# Mutating a nanobody against NADPH-dependent 7-cyano-7-deazaguanine reductase

The target was a bacterial NADPH-dependent 7-cyano-7-deazaguanine reductase.

Target sequence: MQTSDLTLLGHSENRLPKSPDEAKLETFPNCRPGRKFWITLDCPEFSSLCPVTGQPDTAHIVIRYVPGERCVETKSLKFYMASYRNLPAFNEEIVNRVLDDLVAAMDPVEITVSGKFGARGGIQLTCEASHPEA

Starting nanobody, numbered sequentially along the chain: QVQLVESGGGVVQPGRSLRLSCAASGFDFSKYIMGWYRQAPGKQRELVARISRSGRGTNYADSVKGRFTISRDNSKNTMYLQMNSLKPEDTAVYYCAASEYVRGRDEMDYWGQGTQVTVSS

Co-folded model of the target and the binder:
């Protein structure tokens, strides 16, 4: 892998994407494709907008996967996750979109995306989506 | 020179099936994420289905889930869309698209010219 293929890392003055439609998920080769191992990417500062109220929704997103031939590049993932900050979307849609985009980007053997969203009225929503589907 | 050529479109009655094919050339097909998009008259182009490089990961628009199946054969450089239980709202021009990276849903690197699917009684 050449570092020139990782465009987000080379530009300190780049602005964060305004939405996931502007973000780019980059990947790099897995150095141990014959070994089964789990990677956990913990995203404790995730935020988006409630599509009904327009108010911020916060969440703790956890991505856990067994890589195939490629791993997601974490700086691009950071920018991708931050791109949701002004997106009005239901929490369940966010978890599924993140799963779908990561499956498309890196073809993992197994992946789970879970989100724990801030409590409202004493109820806390947890969503989880997996590929392959359970 | 990159080419994406769709085929298999036509006029069918509601409830029937069609199978679209996209023949790709001019790039290493196995290194690209592929997708089917559609555009009805007067509407924005929308993602119908997307498939990972290996073919193992698939995404579908809610409106087609359970009815359409995307697949690919990397040995033949061809992507397919099996379209079952067709409805009049599926009427659109269907486009094959390819991208090396996951981008915004409508920001693919290469596009075909499209094939018309018309579902009418």
């Amino acid at each position: 892998m050449q570092t020139s293929d990782l465009t987000l890392l080379g530009h300190s003055e780049n602005r964060l994407p305004k939405s996931p439609d502007e973000a780019k998920l980059e990947t790099f080769p897995n150095c141990r494709p014959g070994r089964k191992f789990w990677i956990t990417l913990d995203c404790p500062e995730f935020s988006s907008l409630c599509p009904v109220t327009g108010q911020p929704d916060t969440a703790h997103i956890v991505i856990r996967y067994v890589p195939g031939e490629r791993c997601v590049e974490t700086k691009s993932l950071k920018f991708y996750m931050a791109s949701y900050r002004n997106l009005p979307a239901f929490n369940e849609e966010i978890v599924n979109r993140v799963l779908d985009d990561l499956v498309a980007a890196m073809d993992p053997v197994e992946i789970t995306v879970s989100g724990k969203f801030g409590a409202r009225g004493g109820i806390q929503l947890t969503c989880e989506a997996s590929h392959p589907e359970a | 020179q990159v080419q994406l050529v769709e085929s298999g479109g036509g006029v069918v009655q509601p409830g029937r099936s069609l199978r679209l094919s996209c023949a790709a050339s001019g790039f290493d097909f196995s290194k690209y994420i592929m997708g089917w998009y559609r555009q009805a008259p007067g509407k924005q182009r929308e993602l119908v289905a997307r498939i990972s490089r290996s073919g193992r990961g698939t995404n579908y628009a809610d409106s087609v889930k359970g009815r359409f199946t995307i697949s690919r054969d990397n040995s033949k450089n061809t992507m397919y869309l099996q379209m079952n239980s067709l409805k009049p709202e599926d009427t659109a021009v269907y486009y094959c698209a390819a991208s090396e990276y996951v981008r915004g849903r409508d920001e693919m690197d290469y596009w075909g010219q499209g094939t018309q699917v018309t579902v009418s009684s």

All structures and binding effects described here were predicted by computation, and none was measured in a laboratory.

## CDR2 and the target's D107 loop

The first design paired S54Y with R56L in the nanobody's CDR2 loop, and computed binding went down sharply. In the starting design, S54 had hydrogen-bonded to target D107 through both backbone and side chain, while R56 had bonded to the backbone of D107 and, through its own backbone, to target H131. The mutant could not be placed on the target reliably. A bulky ring and a greasy leucine may have suited this polar patch poorly, but their effects could not be separated. The starting nanobody remained the incumbent, the best design so far.

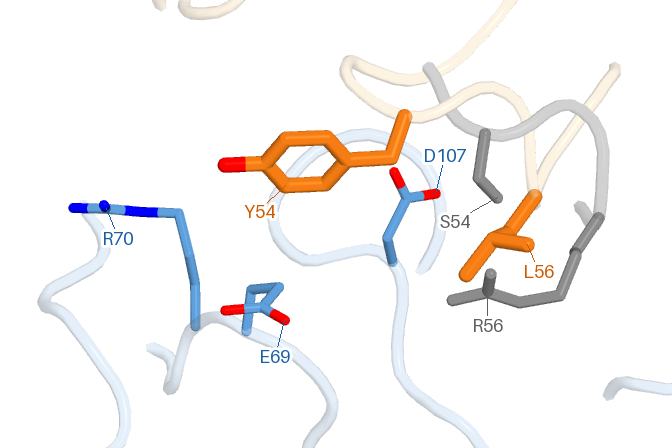
Binder mutations S54Y and R56L near target E69, R70 and D107, with old side chains in gray, new ones in orange and target residues in blue. Only one of the repeated predictions is pictured each time, with dashes for its possible hydrogen bonds; the text counts only contacts that most of the models share.

Next came S52M, which was expected to hurt binding badly. The binder's serine had offered a hydrogen bond to target D107, and with methionine there, no dependable binding arrangement emerged. Methionine is longer and has no hydroxyl to give an aspartate, so lost bonding and crowding were both plausible causes.

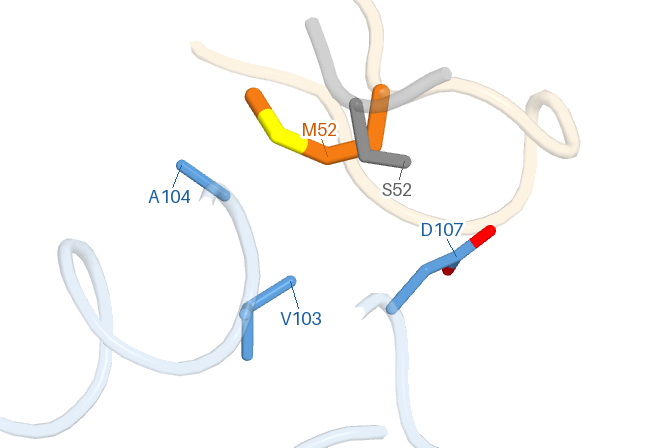
Binder mutation S52M beside target V103, A104 and D107.

With R53M in CDR2 and R105N in CDR3, computed binding fell steeply. Binder R53 had hydrogen-bonded to the backbone of target A105 and used its own backbone to bond with D107. Binder R105 had sat near a like charge, target R97. Any relief from removing that repulsion did not rescue the pair, whose placement was uncertain. Losing the R53 side chain was a reasonable suspect, though this design did not isolate it.

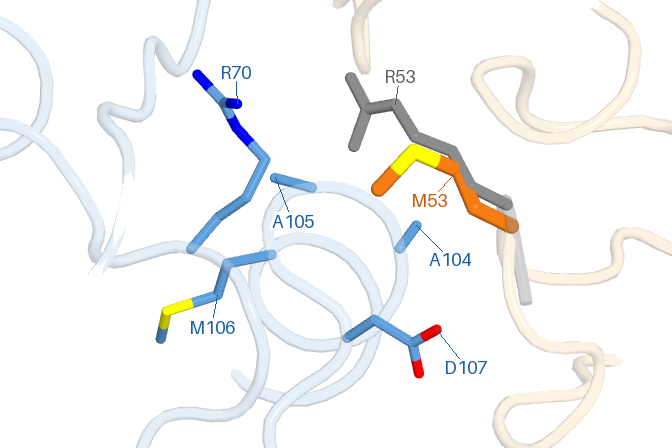
Binder mutation R53M with target R70, A104, A105, M106 and D107.

S54K left computed binding about the same. Lysine kept the backbone hydrogen bond to target D107 and lay against that residue, but the serine's side-chain bond disappeared, as did the backbone bond from binder R53. Meanwhile, binder S52 and R56 settled against D107, and R56 formed a salt bridge with it. Gains and losses apparently cancelled, and the mutation was not kept.

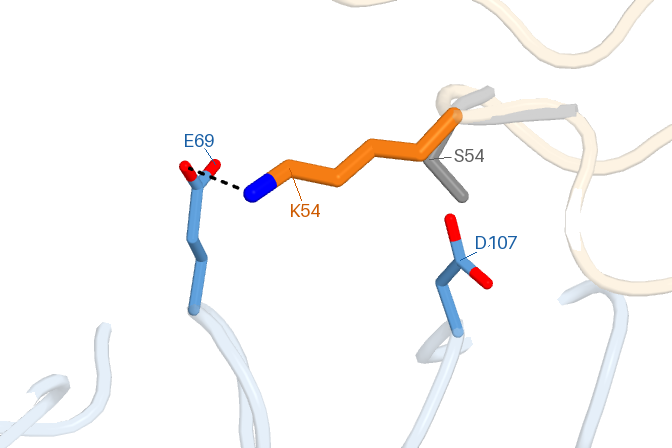
Binder mutation S54K near target E69 and D107.

Computed binding went far down with S52E. The serine's hydrogen bond to target D107 gave way to a complex too uncertain to read. Glutamate would bring a negative charge next to that aspartate, but neutral methionine had also fared badly, so the shared problem was probably the replacement of a compact hydrogen-bond donor.

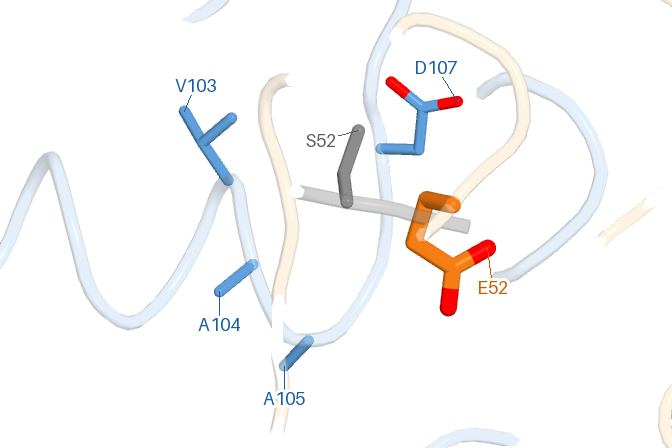
Binder mutation S52E among target V103, A104, A105 and D107.

## The target helix and its surroundings

R50L, at the start of CDR2, was expected to hurt a great deal. The arginine had made a salt bridge with target D101 and rested against A104, both on a helix. The leucine variant had no trustworthy docked structure. Leucine can cover an alanine but cannot pair with an acid, which suggested that the arginine's charge and reach mattered.

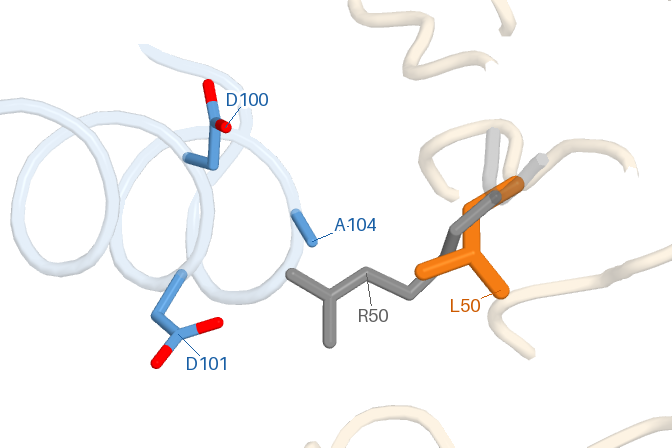
Binder mutation R50L facing target D100, D101 and A104.

Combining S52D with the CDR3 mutation V102A sent computed binding sharply down. Binder V102 had nestled among target L25, D101, A104 and A105, with its backbone hydrogen-bonded to that of L25. Alanine would fill less of that space, while aspartate at binder position 52 would replace the hydroxyl bonding to target D107 with a like charge. Either could have been responsible, and the mutant's position was too doubtful to tell.

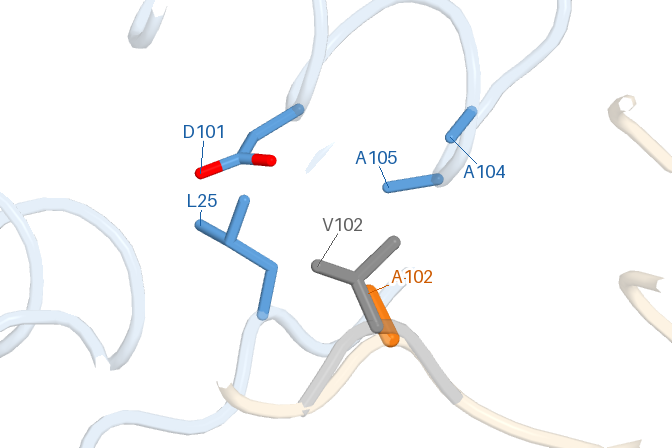
Binder mutation V102A, laid onto the earlier design's pose, with target L25, D101, A104 and A105.

With R56Q in CDR2, computed binding went up, and this design became the incumbent. The arginine's hydrogen bonds to target D107 and H131 were gone, and glutamine only grazed those residues. These contacts did not explain the gain, although they suggested that the arginine's bonds had been dispensable.

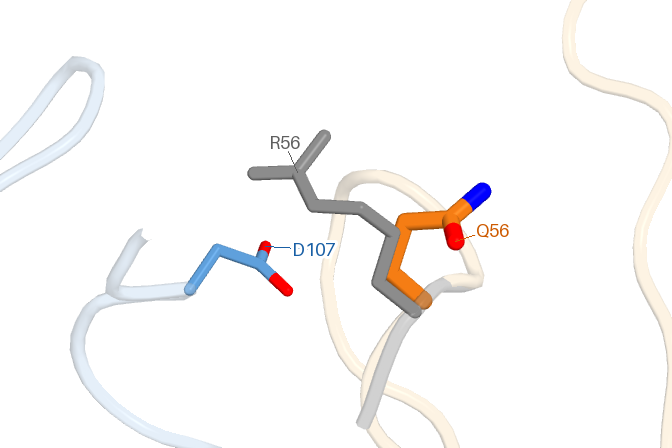
Binder mutation R56Q next to target D107.

Adding N59H and V102A to the new incumbent was expected to hurt severely. Binder N59 had leaned on target D100, and V102 had touched L25, A104 and A105 while keeping its backbone bond to L25. No reliable complex was predicted afterward. Both designs containing V102A had now fared poorly, hinting that the valine's bulk mattered, but each carried another mutation that could have done the damage.

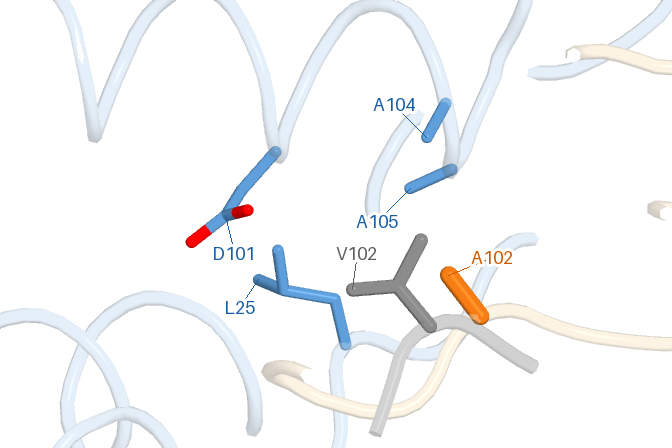
Binder mutation V102A surrounded by target L25, D101, A104 and A105.

The next design combined S54H in CDR2 with E107N in CDR3, and computed binding dropped a long way. Histidine kept the backbone bond to target D107 and packed against it, but the serine's side-chain bond and the backbone bond from binder R53 were lost. Binder E107 had made no lasting contact, and its replacement just brushed target D21. The losses resembled those of S54K, except that R56 was no longer there to supply a salt bridge. That might account for the difference, though an effect of E107N could not be excluded.

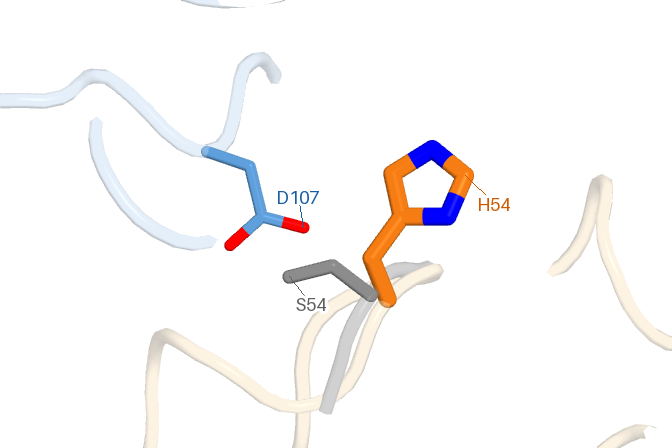
Binder mutation S54H beside target D107.

## The target's K24 loop and the neighboring surface

Computed binding was essentially unchanged by R103Y in CDR3, so the incumbent stayed. The arginine had lain against target K24, bringing positive charges close together. Tyrosine kept the packing without the charge, so removing the repulsion did not seem sufficient on its own.

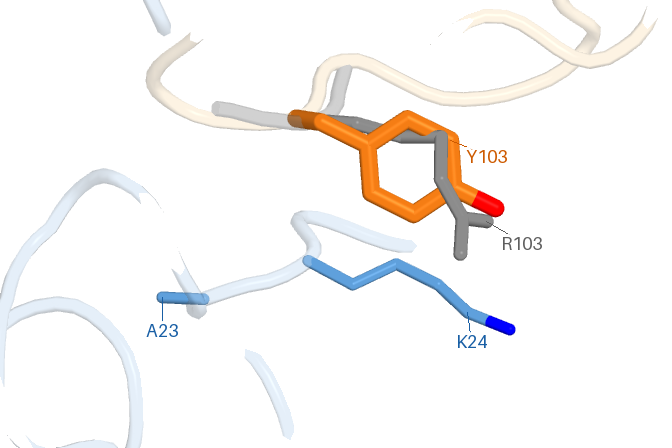
Binder mutation R103Y near target A23 and K24.

In CDR1, I33F was expected to hurt binding greatly. The incumbent's isoleucine made only glancing contact with target A104 and A105, and the phenylalanine variant could not be positioned with any certainty. Light contact need not mean spare room: a rigid ring may have crowded the helix or disturbed the binder's own loops.

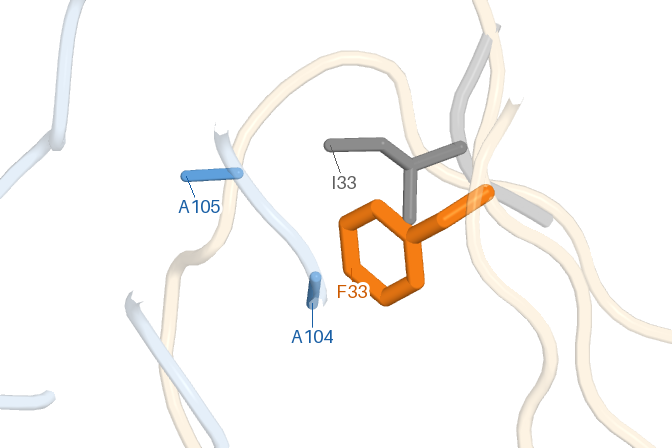
Binder mutation I33F opposite target A104 and A105.

R103S moved computed binding up and joined R56Q in the incumbent. Where arginine had pressed against the like-charged target K24, serine only skimmed D21, A23 and K24. Elsewhere, binder Q56 gained packing against target D107 and a hydrogen bond to H131, and binder R105 came to rest on target D21, while binder G104 lost its backbone bond to D21. Since tyrosine had also removed the charge without benefit, serine's small size may have been what let the interface settle.

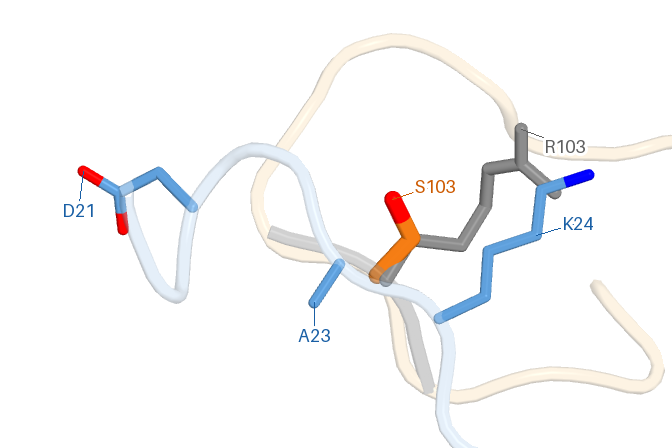
Binder mutation R103S with target D21, A23 and K24.

Back in CDR2, R53N drove computed binding steeply down. In the incumbent, R53 lay along target R70 despite their like charges, and hydrogen-bonded to the backbone of A105 and, through its own backbone, to D107. The asparagine variant yielded no convincing complex. Asparagine is polar but probably too short to make the side-chain bond, just as the earlier methionine had length but no suitable donor.

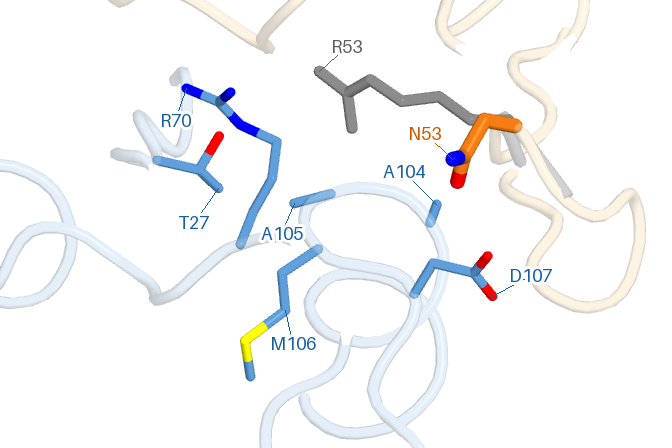
Binder mutation R53N amid target T27, R70, A104, A105, M106 and D107.

Together, T58I in CDR2 and Y101S in CDR3 were expected to help, and both were kept. Binder position 58 had no persistent target contact before or after, and serine at binder position 101 lay against target K24 and E26 as tyrosine had. Binder S54 gained packing against target D107, while binder R105 lost its contacts with target D21 and E22, including a backbone bond to D21. The contacts offered no clear reason for the gain, and neither mutation could be credited alone.

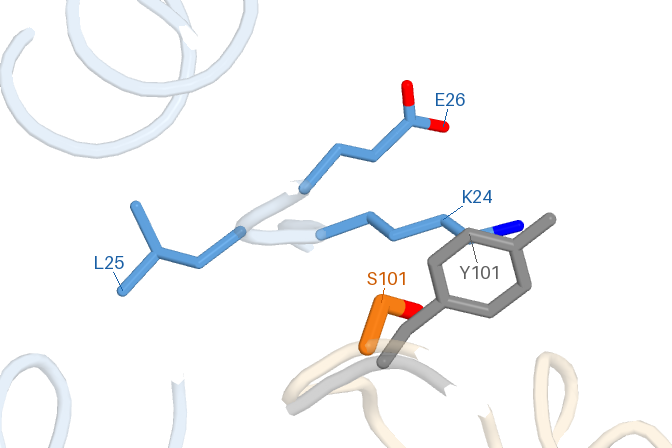
Binder mutation Y101S alongside target K24, L25 and E26.

## The whole interface

The best design overall carried R56Q, T58I, Y101S and R103S. Its computed binding was far above that of the starting nanobody, and its interface was predicted with confidence.

Final nanobody: QVQLVESGGGVVQPGRSLRLSCAASGFDFSKYIMGWYRQAPGKQRELVARISRSGQGINYADSVKGRFTISRDNSKNTMYLQMNSLKPEDTAVYYCAASESVSGRDEMDYWGQGTQVTVSS

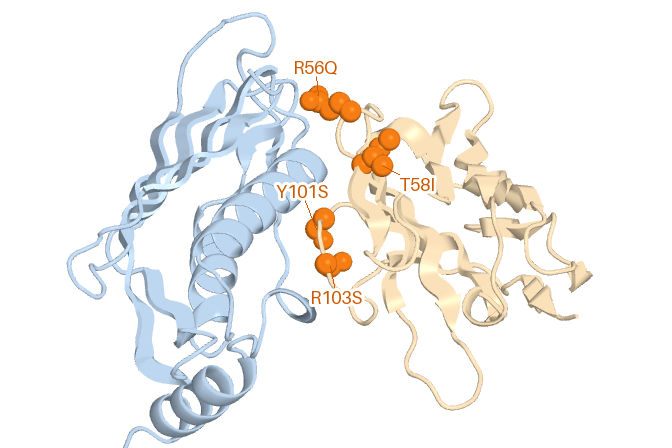
The whole final complex, with the target in pale blue, the binder in pale orange and the side chains that differ from the start as orange spheres.

## What this target wants from a binder

The predictions favored a CDR2 that gripped the target's helix and the D107 loop after it. That meant arginine at binder position 50 for a salt bridge with target D101, arginine at 53 to reach the backbone of target A105, and serines at 52 and 54 to hydrogen-bond with target D107. Position 54 tolerated lysine while R56 was present. At binder position 56, glutamine was preferred to arginine, and it ended up bonded to target H131.

In CDR3, the favored design kept V102 against target D101, A104 and A105, with backbone bonds from binder V102 to target L25 and from binder G104 to target D21. Beside target K24, a small, neutral serine was favored at binder position 103. Serine at binder position 101 was supported only in combination with isoleucine at 58.

The predictions argued against larger or acidic side chains at binder position 52, giving up the arginines at 50 and 53, and putting phenylalanine at 33. Rings at 54 and alanine at 102 also looked risky, although they were only tried alongside other mutations.